# Mutations in an antibody Fv modelled against a bacterial OmpA-like domain

Target, a bacterial OmpA-like domain-containing protein: MYVNFDTDQTTIRPESEPTVAEVVTLLRQHPQLRLGVEGHTDNTGSPAHNRQLSQGRAQAVVAKLTQAGIATERLRAAGFGSDKPLVANDTEPHKAQNRRVELVKL

Starting Fv: VH: QVQLQQSGTELMRPGASVKISCKAFGYTFTSHGINWMKQRPGQGLDWIGYISPQLLITTNNRKFKGKATLTVDRSSSTAYMELSSLTSEDSAVYYCARPRNKESGLAYWGQGTLVTVSA VL: DIVLTQSPTYLAVSLGQRATISCRASESIPAYLAEWLHWYQQKPGQPPKLLIYRVSNLASGIPARFSGSGSRTDFTLTINPVETDDVATYYCQQEGSDSSTFGSGTKLEIK

The two are predicted to dock like this:
């Protein structure tokens, strides 16, 4: 599951809101489920900036989930900067796919 | 007219802590991160860390883990660096700096803050 | 950790001549980090001044007699022709995702 972002933003894009709602439902239905919340960037900006931006994206998703009542200990946030691209950073549509948070089962 | 203005000279005793300020002018404070550097007299530059005023996230050089703490106050457009448990090894000029944009090196530097720790 | 070694440590050049300063990384730099190398000029009592960013891009307000080149682990700052205003110490800087390193420094003098 992916949550997407605009360049340099930690605000969740509107088209990703149904995904966040689906994740909340899943976590409520499965009380033992724990998720990794993994932030990513495209390759624009300095390495240090991208590392912090990806962490901020992960934290923004965690905040959405905790605001919906999900216990913080069920969530593990991490930022990976541009180190783990989903697709090559060669076009704007591809860069847009890389600007994401991945929700992974722990 | 981007400007970073640092606090003045600090004369400190061993074991004390000091908090250095870096006030930003002429731009939106949250749009760029603040880097901190150390330079001993006649020596090169050591990067201490980087803080995002937008995200309130820090990245510290592990060489300075436990030594330097980076914070910001967005309401006053000011970045801070606190040095703890001071020794003579901490005697140096400390600089804050920001990039021109996200794709360049450090274009804007504060004037530097001299910290002297008595032996 | 990457160590950036600059050579020479001290450089004396006649006015009007070419100065060449090298910056060498101690180990291979991943391709996505190699371009994040910058050059600074520092005069006594002043903060560093950005000259060149991302290997070869001239910073705003810097004369065209400054140029940068290089790739991978080996980078060069060239000053041609050298002028009296260029007496200073020069540093390279390599950015990483969770660290940043400055070179050892090169002091330029006019002979």

The site comprised a helical stretch from Pro47 to Gln55 and loops around Asp8, Gly45 and Asp83. Heavy- and light-chain residues carry the prefixes H: and L:, target residues carry none, and numbering is sequential along each chain. All structures and outcomes were computed rather than measured. Each variant was made from, and compared with, the working design, the best obtained up to that point.

## 1. H:Ser52Pro

H:Ser52, in CDR-H2, made a backbone hydrogen bond to Gln52. Proline was predicted to be deleterious and was not kept. No reliable pose emerged, possibly because the ring distorted the loop backbone.

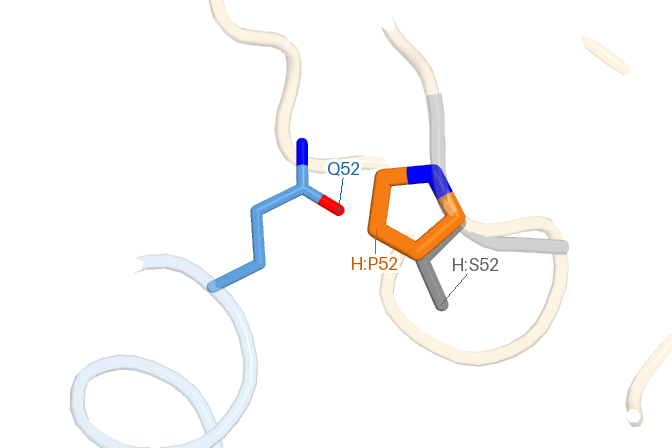
H:Ser52Pro overlaid on the starting pose near Gln52, with the old side chain gray, the new one orange and target residues blue. Here and below, any dashes link polar atoms that lie close in one sampled model; only those that persist from model to model count as bonds in the text.

## 2. H:Ile51Gln

The adjacent H:Ile51 only grazed Gln52. Glutamine was predicted to be neutral, and isoleucine stayed. Contact remained marginal, suggesting that this side chain contributed little to the interface.

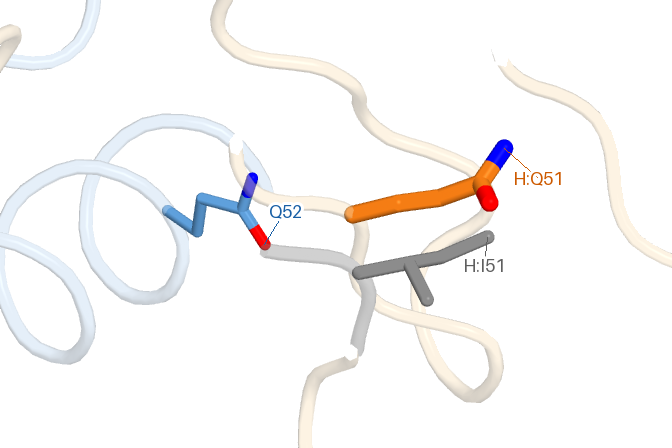
H:Ile51Gln beside Gln52.

## 3. L:Tyr32Phe

L:Tyr32, in CDR-L1, hydrogen-bonded to Asp83. The phenylalanine variant underperformed in silico and was dropped. Its placement was uncertain, but removing the hydroxyl presumably left the carboxylate without a polar partner.

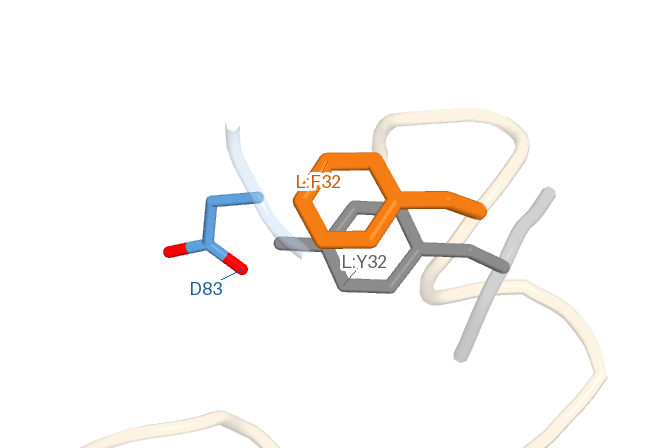
L:Tyr32Phe with Asp83.

## 4. L:Tyr32Arg

Arginine next replaced the same tyrosine and its hydrogen bond to Asp83. This variant was superior by the score and became the working design. L:Arg32 packed against Asp83 and formed a salt bridge with it, so charge complementarity was the likely reason.

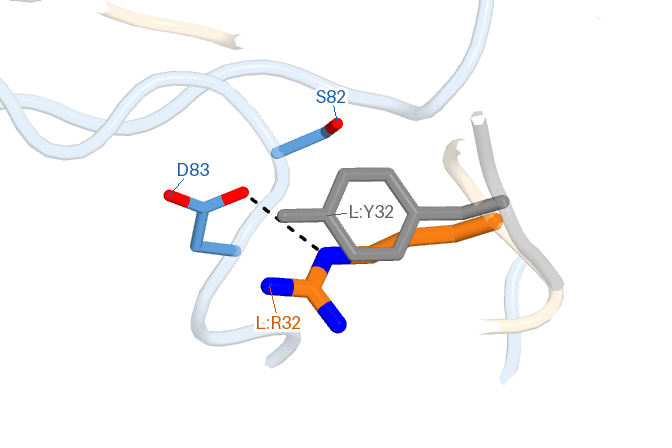
L:Tyr32Arg with Ser82 and Asp83.

## 5. H:Ile57Met

H:Ile57, in CDR-H2, lay against Gln52 and Gln55 and made a backbone hydrogen bond to Gln52. Methionine was predicted to be beneficial and was carried forward.

It kept those contacts while the surroundings shifted. H:Gln54 gained a hydrogen bond to the Asp8 backbone, H:Lys102 packed against Thr44, and L:Ser97 against Pro47. H:Tyr50 and H:Ser52 lost their backbone hydrogen bonds to Gln52. The flexible, unbranched side chain may have let the Fv settle differently on the helix.

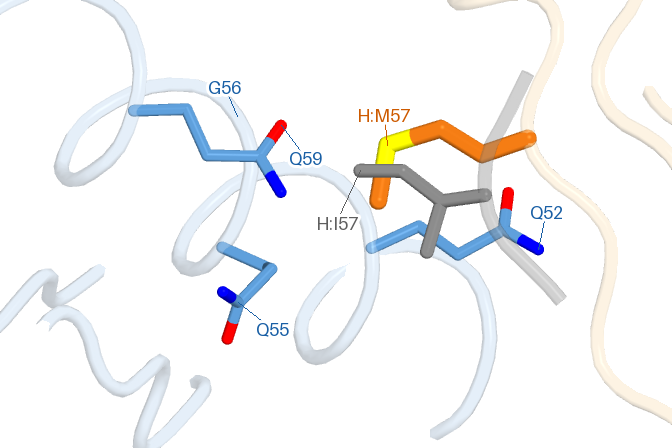
H:Ile57Met with Gln52, Gln55, Gly56 and Gln59.

## 6. H:Thr58Ala

H:Thr58 made only glancing contact with Gln52. Truncation to alanine was predicted to be harmless but gave no advantage, and was not adopted. The contact stayed slight, implying little role for the threonine side chain.

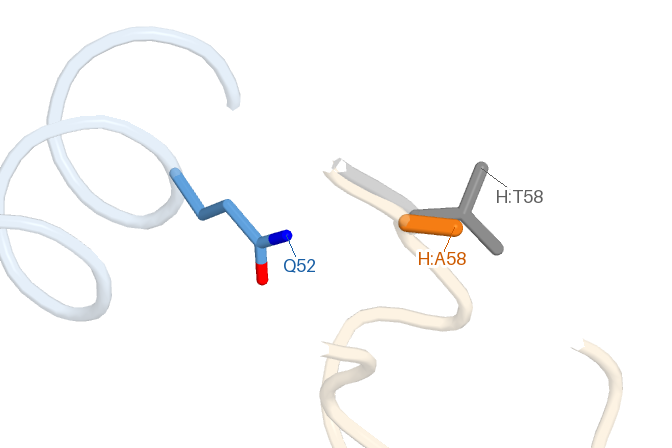
H:Thr58Ala near Gln52.

## 7. H:Leu55Phe

H:Leu55, in CDR-H2, rested on Gln52. With phenylalanine, the design was inferior by the score, so leucine remained. The ring reached Thr10 and Leu53 as well as Gln52, but H:Lys102 lost its hydrogen bond and packing with Thr44, and L:Ser97 its packing with Arg51. The extra bulk may have gained local contact by displacing other loops.

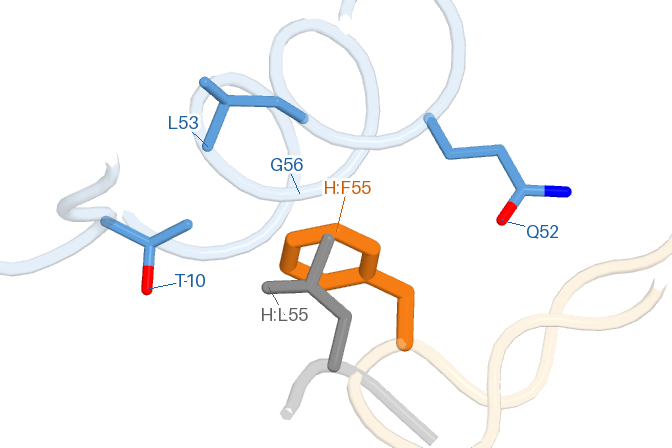
H:Leu55Phe among Thr10, Gln52, Leu53 and Gly56.

## 8. L:Gly96Ile

L:Gly96, in CDR-L3, lightly brushed Pro47 and Ala48. Isoleucine was predicted to be strongly deleterious and was rejected. The complex could not be modelled with confidence. A branched side chain may have crowded the start of the helix or disfavored a conformation open to glycine.

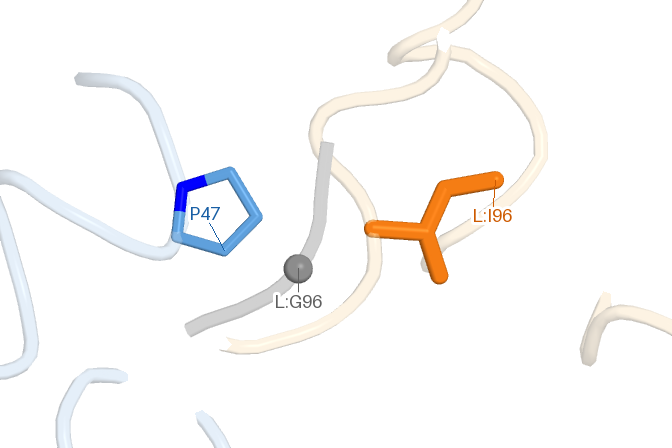
L:Gly96Ile next to Pro47.

## 9. L:Glu95Phe

The preceding residue, L:Glu95, scarcely met Ser46 and Pro47. The phenylalanine variant underperformed by a wide margin in silico and was discarded. With no dependable pose, the cause was unclear, though the ring may have disturbed CDR-L3.

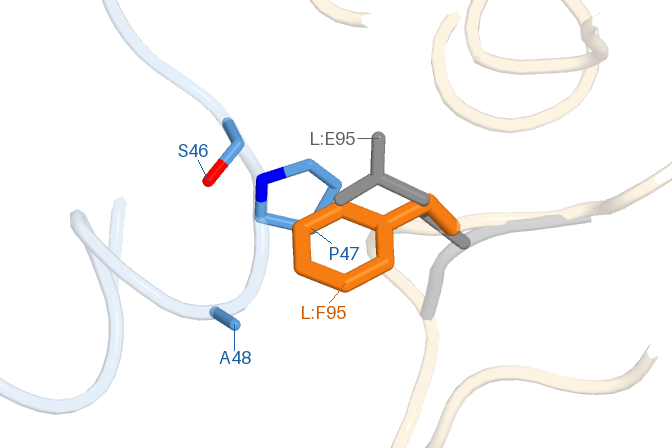
L:Glu95Phe overlaid on the working design's pose, with Ser46, Pro47 and Ala48.

## 10. H:Leu106Pro

H:Leu106, in CDR-H3, had no persistent contact with the target. The proline variant outperformed the working design in silico and replaced it. Proline made no stable contact either, and H:Lys102 lost its backbone-to-backbone hydrogen bond with Ser46. The contacts did not explain the gain, although proline may have restrained the loop in a useful shape.

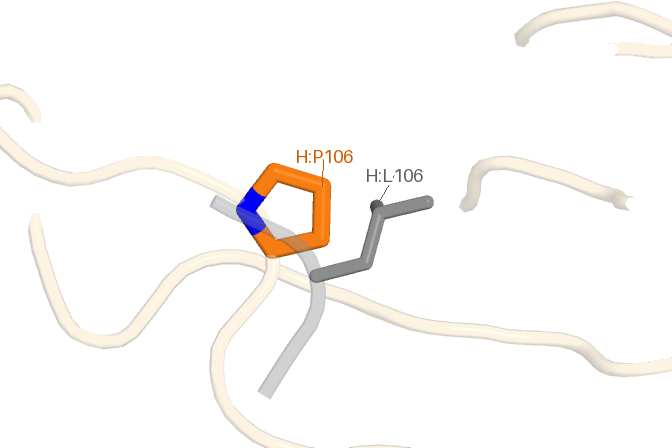
H:Leu106Pro, with no target residue near enough to be drawn.

## 11. L:Ser97Leu

L:Ser97, in CDR-L3, sat against Pro47 and Arg51. Leucine was predicted to be very harmful and was not retained. It kept only the Pro47 contact, and H:Lys102 lost its hydrogen bond and packing with Thr44. L:Arg32 gained hydrogen bonds to the Ser82 and Asp83 backbones, and L:Glu95 packed against Pro47. The larger residue probably shifted the Fv in a way these additions could not offset.

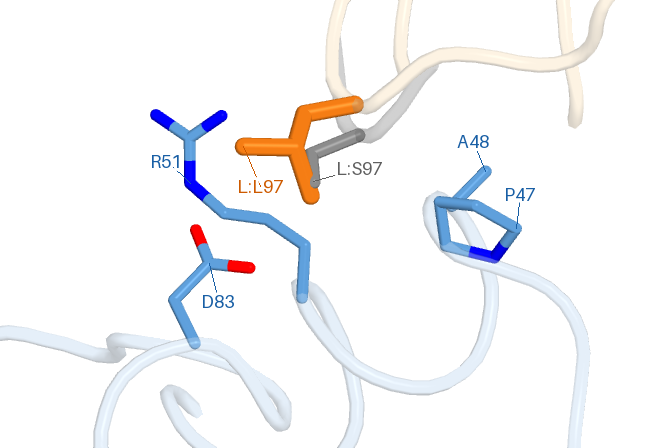
L:Ser97Leu with Pro47, Ala48, Arg51 and Asp83.

## 12. L:Gly96Pro

Proline was substituted for L:Gly96, which lay at the fringe of Pro47 and Ala48. The result was far inferior by the score, and glycine stayed. Only a faint contact with Pro47 remained. Together with the isoleucine variant, this suggested a need for glycine's small size or backbone freedom.

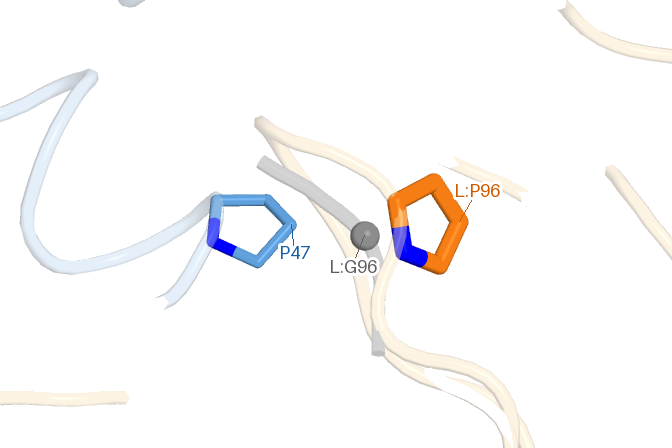
L:Gly96Pro next to Pro47.

## 13. H:Met57Asn

H:Met57 packed against Gln52 and Gln55, with a backbone hydrogen bond to Gln52. Asparagine was predicted to be highly deleterious and was set aside. It kept the Gln52 contacts but no longer packed against Gln55. H:Tyr50 and H:Ser52 regained their backbone hydrogen bonds to Gln52, which apparently mattered less than nonpolar coverage of the helix.

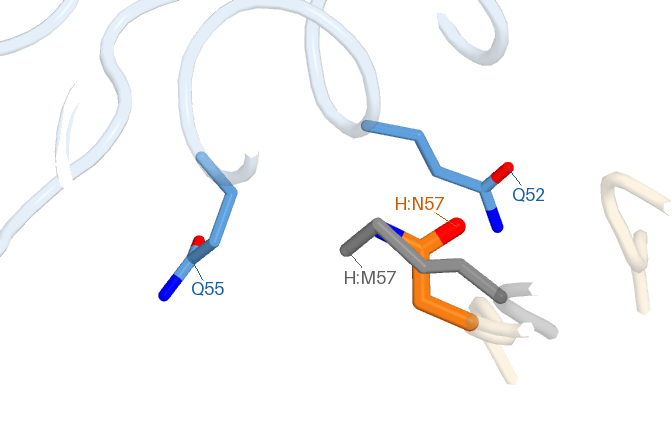
H:Met57Asn with Gln52 and Gln55.

## 14. H:Ser52Arg

In the working design, H:Ser52 was only marginally in contact with Gln52. The arginine variant underperformed severely in silico and was abandoned. Arginine hydrogen-bonded to His49 and packed against His49 and Gln52, but H:Gln54 lost its bond to the Asp8 backbone and H:Leu55 its packing with Gln52. Like proline, it may have disturbed the seating of CDR-H2.

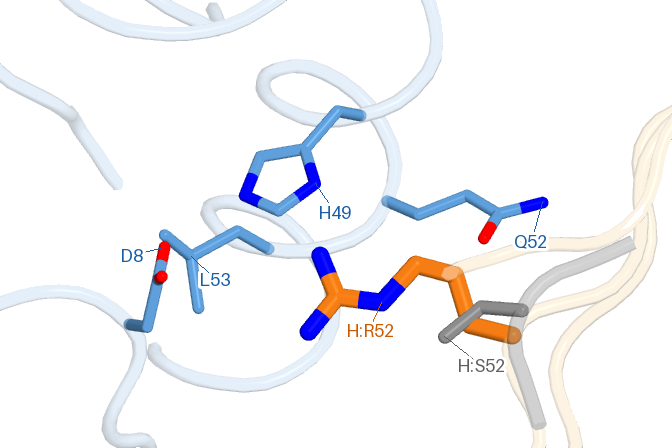
H:Ser52Arg among Asp8, His49, Gln52 and Leu53.

## 15. L:Arg32Lys

L:Arg32 packed against Asp83 and formed a salt bridge with it. The change to lysine was predicted to be neutral, and arginine was kept. Lysine only skimmed Ser82, Asp83 and Pro85, so a positive charge near Asp83 may have sufficed without a persistent salt bridge.

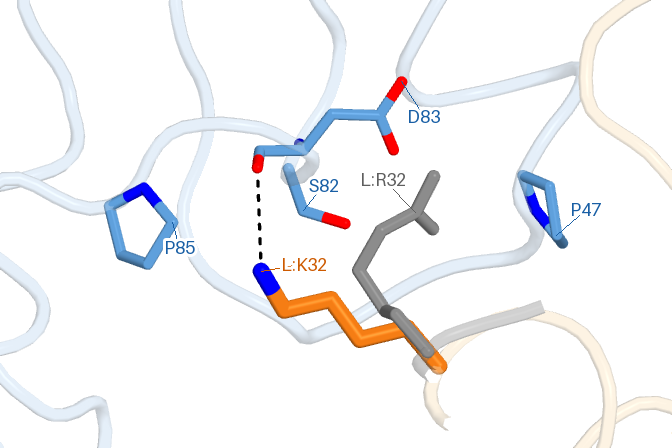
L:Arg32Lys with Pro47, Ser82, Asp83 and Pro85.

## 16. H:Met57Glu

Glutamate replaced H:Met57, which spanned Gln52 and Gln55. This mutation was predicted to be very harmful and was not adopted. The backbone hydrogen bond and packing with Gln52 survived, but packing with Gln55 did not. Because glutamate approaches methionine in length, polarity seemed a likelier cause than reach alone.

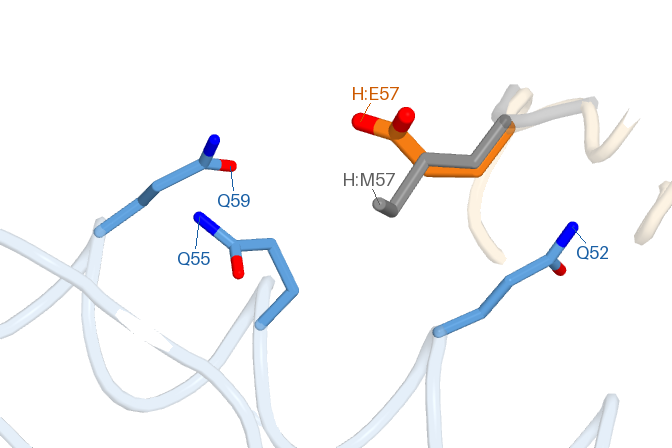
H:Met57Glu with Gln52, Gln55 and Gln59.

## 17. H:Met57Asp

Aspartate was placed at the same position, where methionine covered both glutamines. By the score it was far inferior, and methionine remained. Again only the Gln52 contacts persisted, and H:Lys102 also lost its hydrogen bond to Thr44 and its packing with Thr44 and Gly45. All three polar replacements thus pointed to a preference for a hydrophobic side chain.

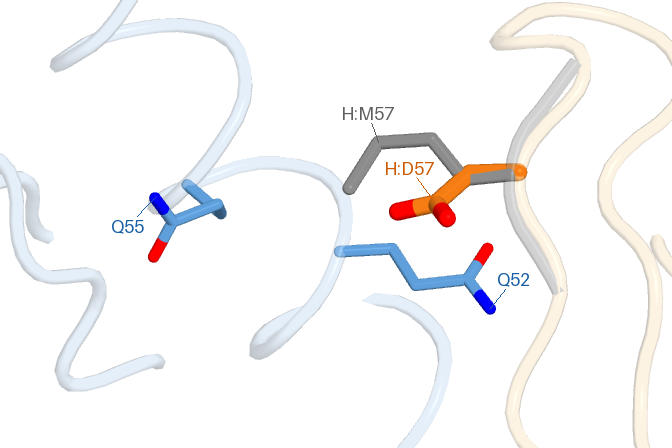
H:Met57Asp with Gln52 and Gln55.

## 18. L:Asp98Glu

L:Asp98, in CDR-L3, formed a salt bridge with Arg51. Glutamate was predicted to be neutral and was not carried forward. It preserved the bridge and added packing against Arg51, suggesting that charge mattered more than length.

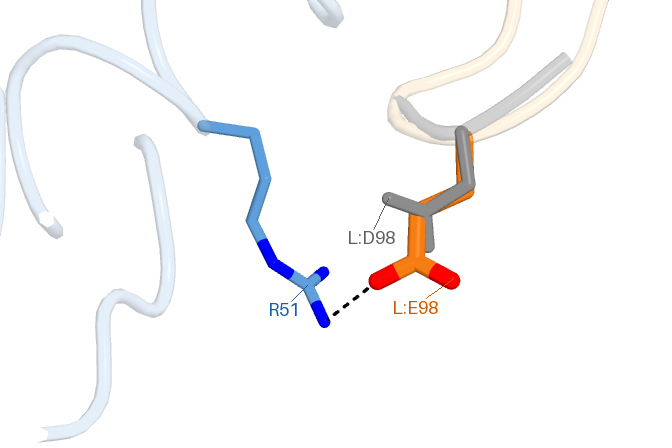
L:Asp98Glu with Arg51.

## The resulting design and the target's preferences

The best design was variant 10, which combined L:Tyr32Arg, H:Ile57Met and H:Leu106Pro. It far outperformed the starting Fv in silico, and its interface was predicted with moderate confidence.

Final Fv: VH: QVQLQQSGTELMRPGASVKISCKAFGYTFTSHGINWMKQRPGQGLDWIGYISPQLLMTTNNRKFKGKATLTVDRSSSTAYMELSSLTSEDSAVYYCARPRNKESGPAYWGQGTLVTVSA VL: DIVLTQSPTYLAVSLGQRATISCRASESIPARLAEWLHWYQQKPGQPPKLLIYRVSNLASGIPARFSGSGSRTDFTLTINPVETDDVATYYCQQEGSDSSTFGSGTKLEIK

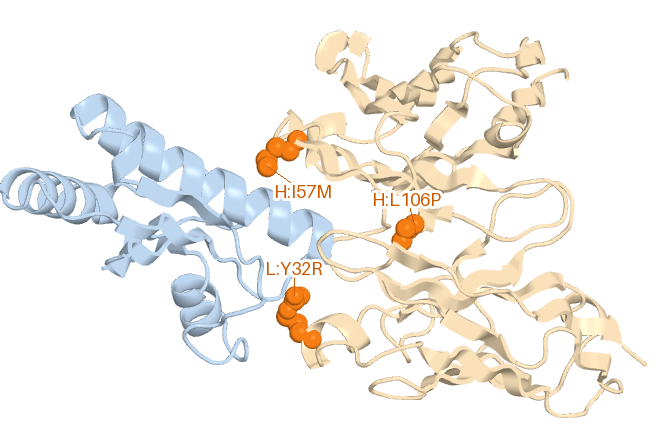
The whole final complex, with the target pale blue, the Fv pale orange and the side chains that differ from the start as orange spheres.

On the helix, the predictions favored a flexible hydrophobic side chain at H:57, with methionine covering Gln52 and Gln55. H:Tyr50, H:Leu55 and H:Thr59 also engaged Gln52. At the start of the helix, L:Leu33 and L:Trp36 lay against Pro47, although neither was varied.

The predictions also favored complementary charges: arginine or lysine at L:32 for Asp83, and aspartate or glutamate at L:98 for Arg51. H:Lys102, likewise unvaried, paired with Asp8 and contacted Thr44 and Gly45, and several inferior variants lost its hold on Thr44. Proline was preferred to leucine at H:106, despite lying off the interface.

The mutations predicted to be worth avoiding were polar or acidic residues at H:57, phenylalanine at L:32, H:55 or L:95, and bulky or rigid replacements for the small H:Ser52, L:Gly96 and L:Ser97. Added contacts at one position were no advantage in the models when they came with losses elsewhere.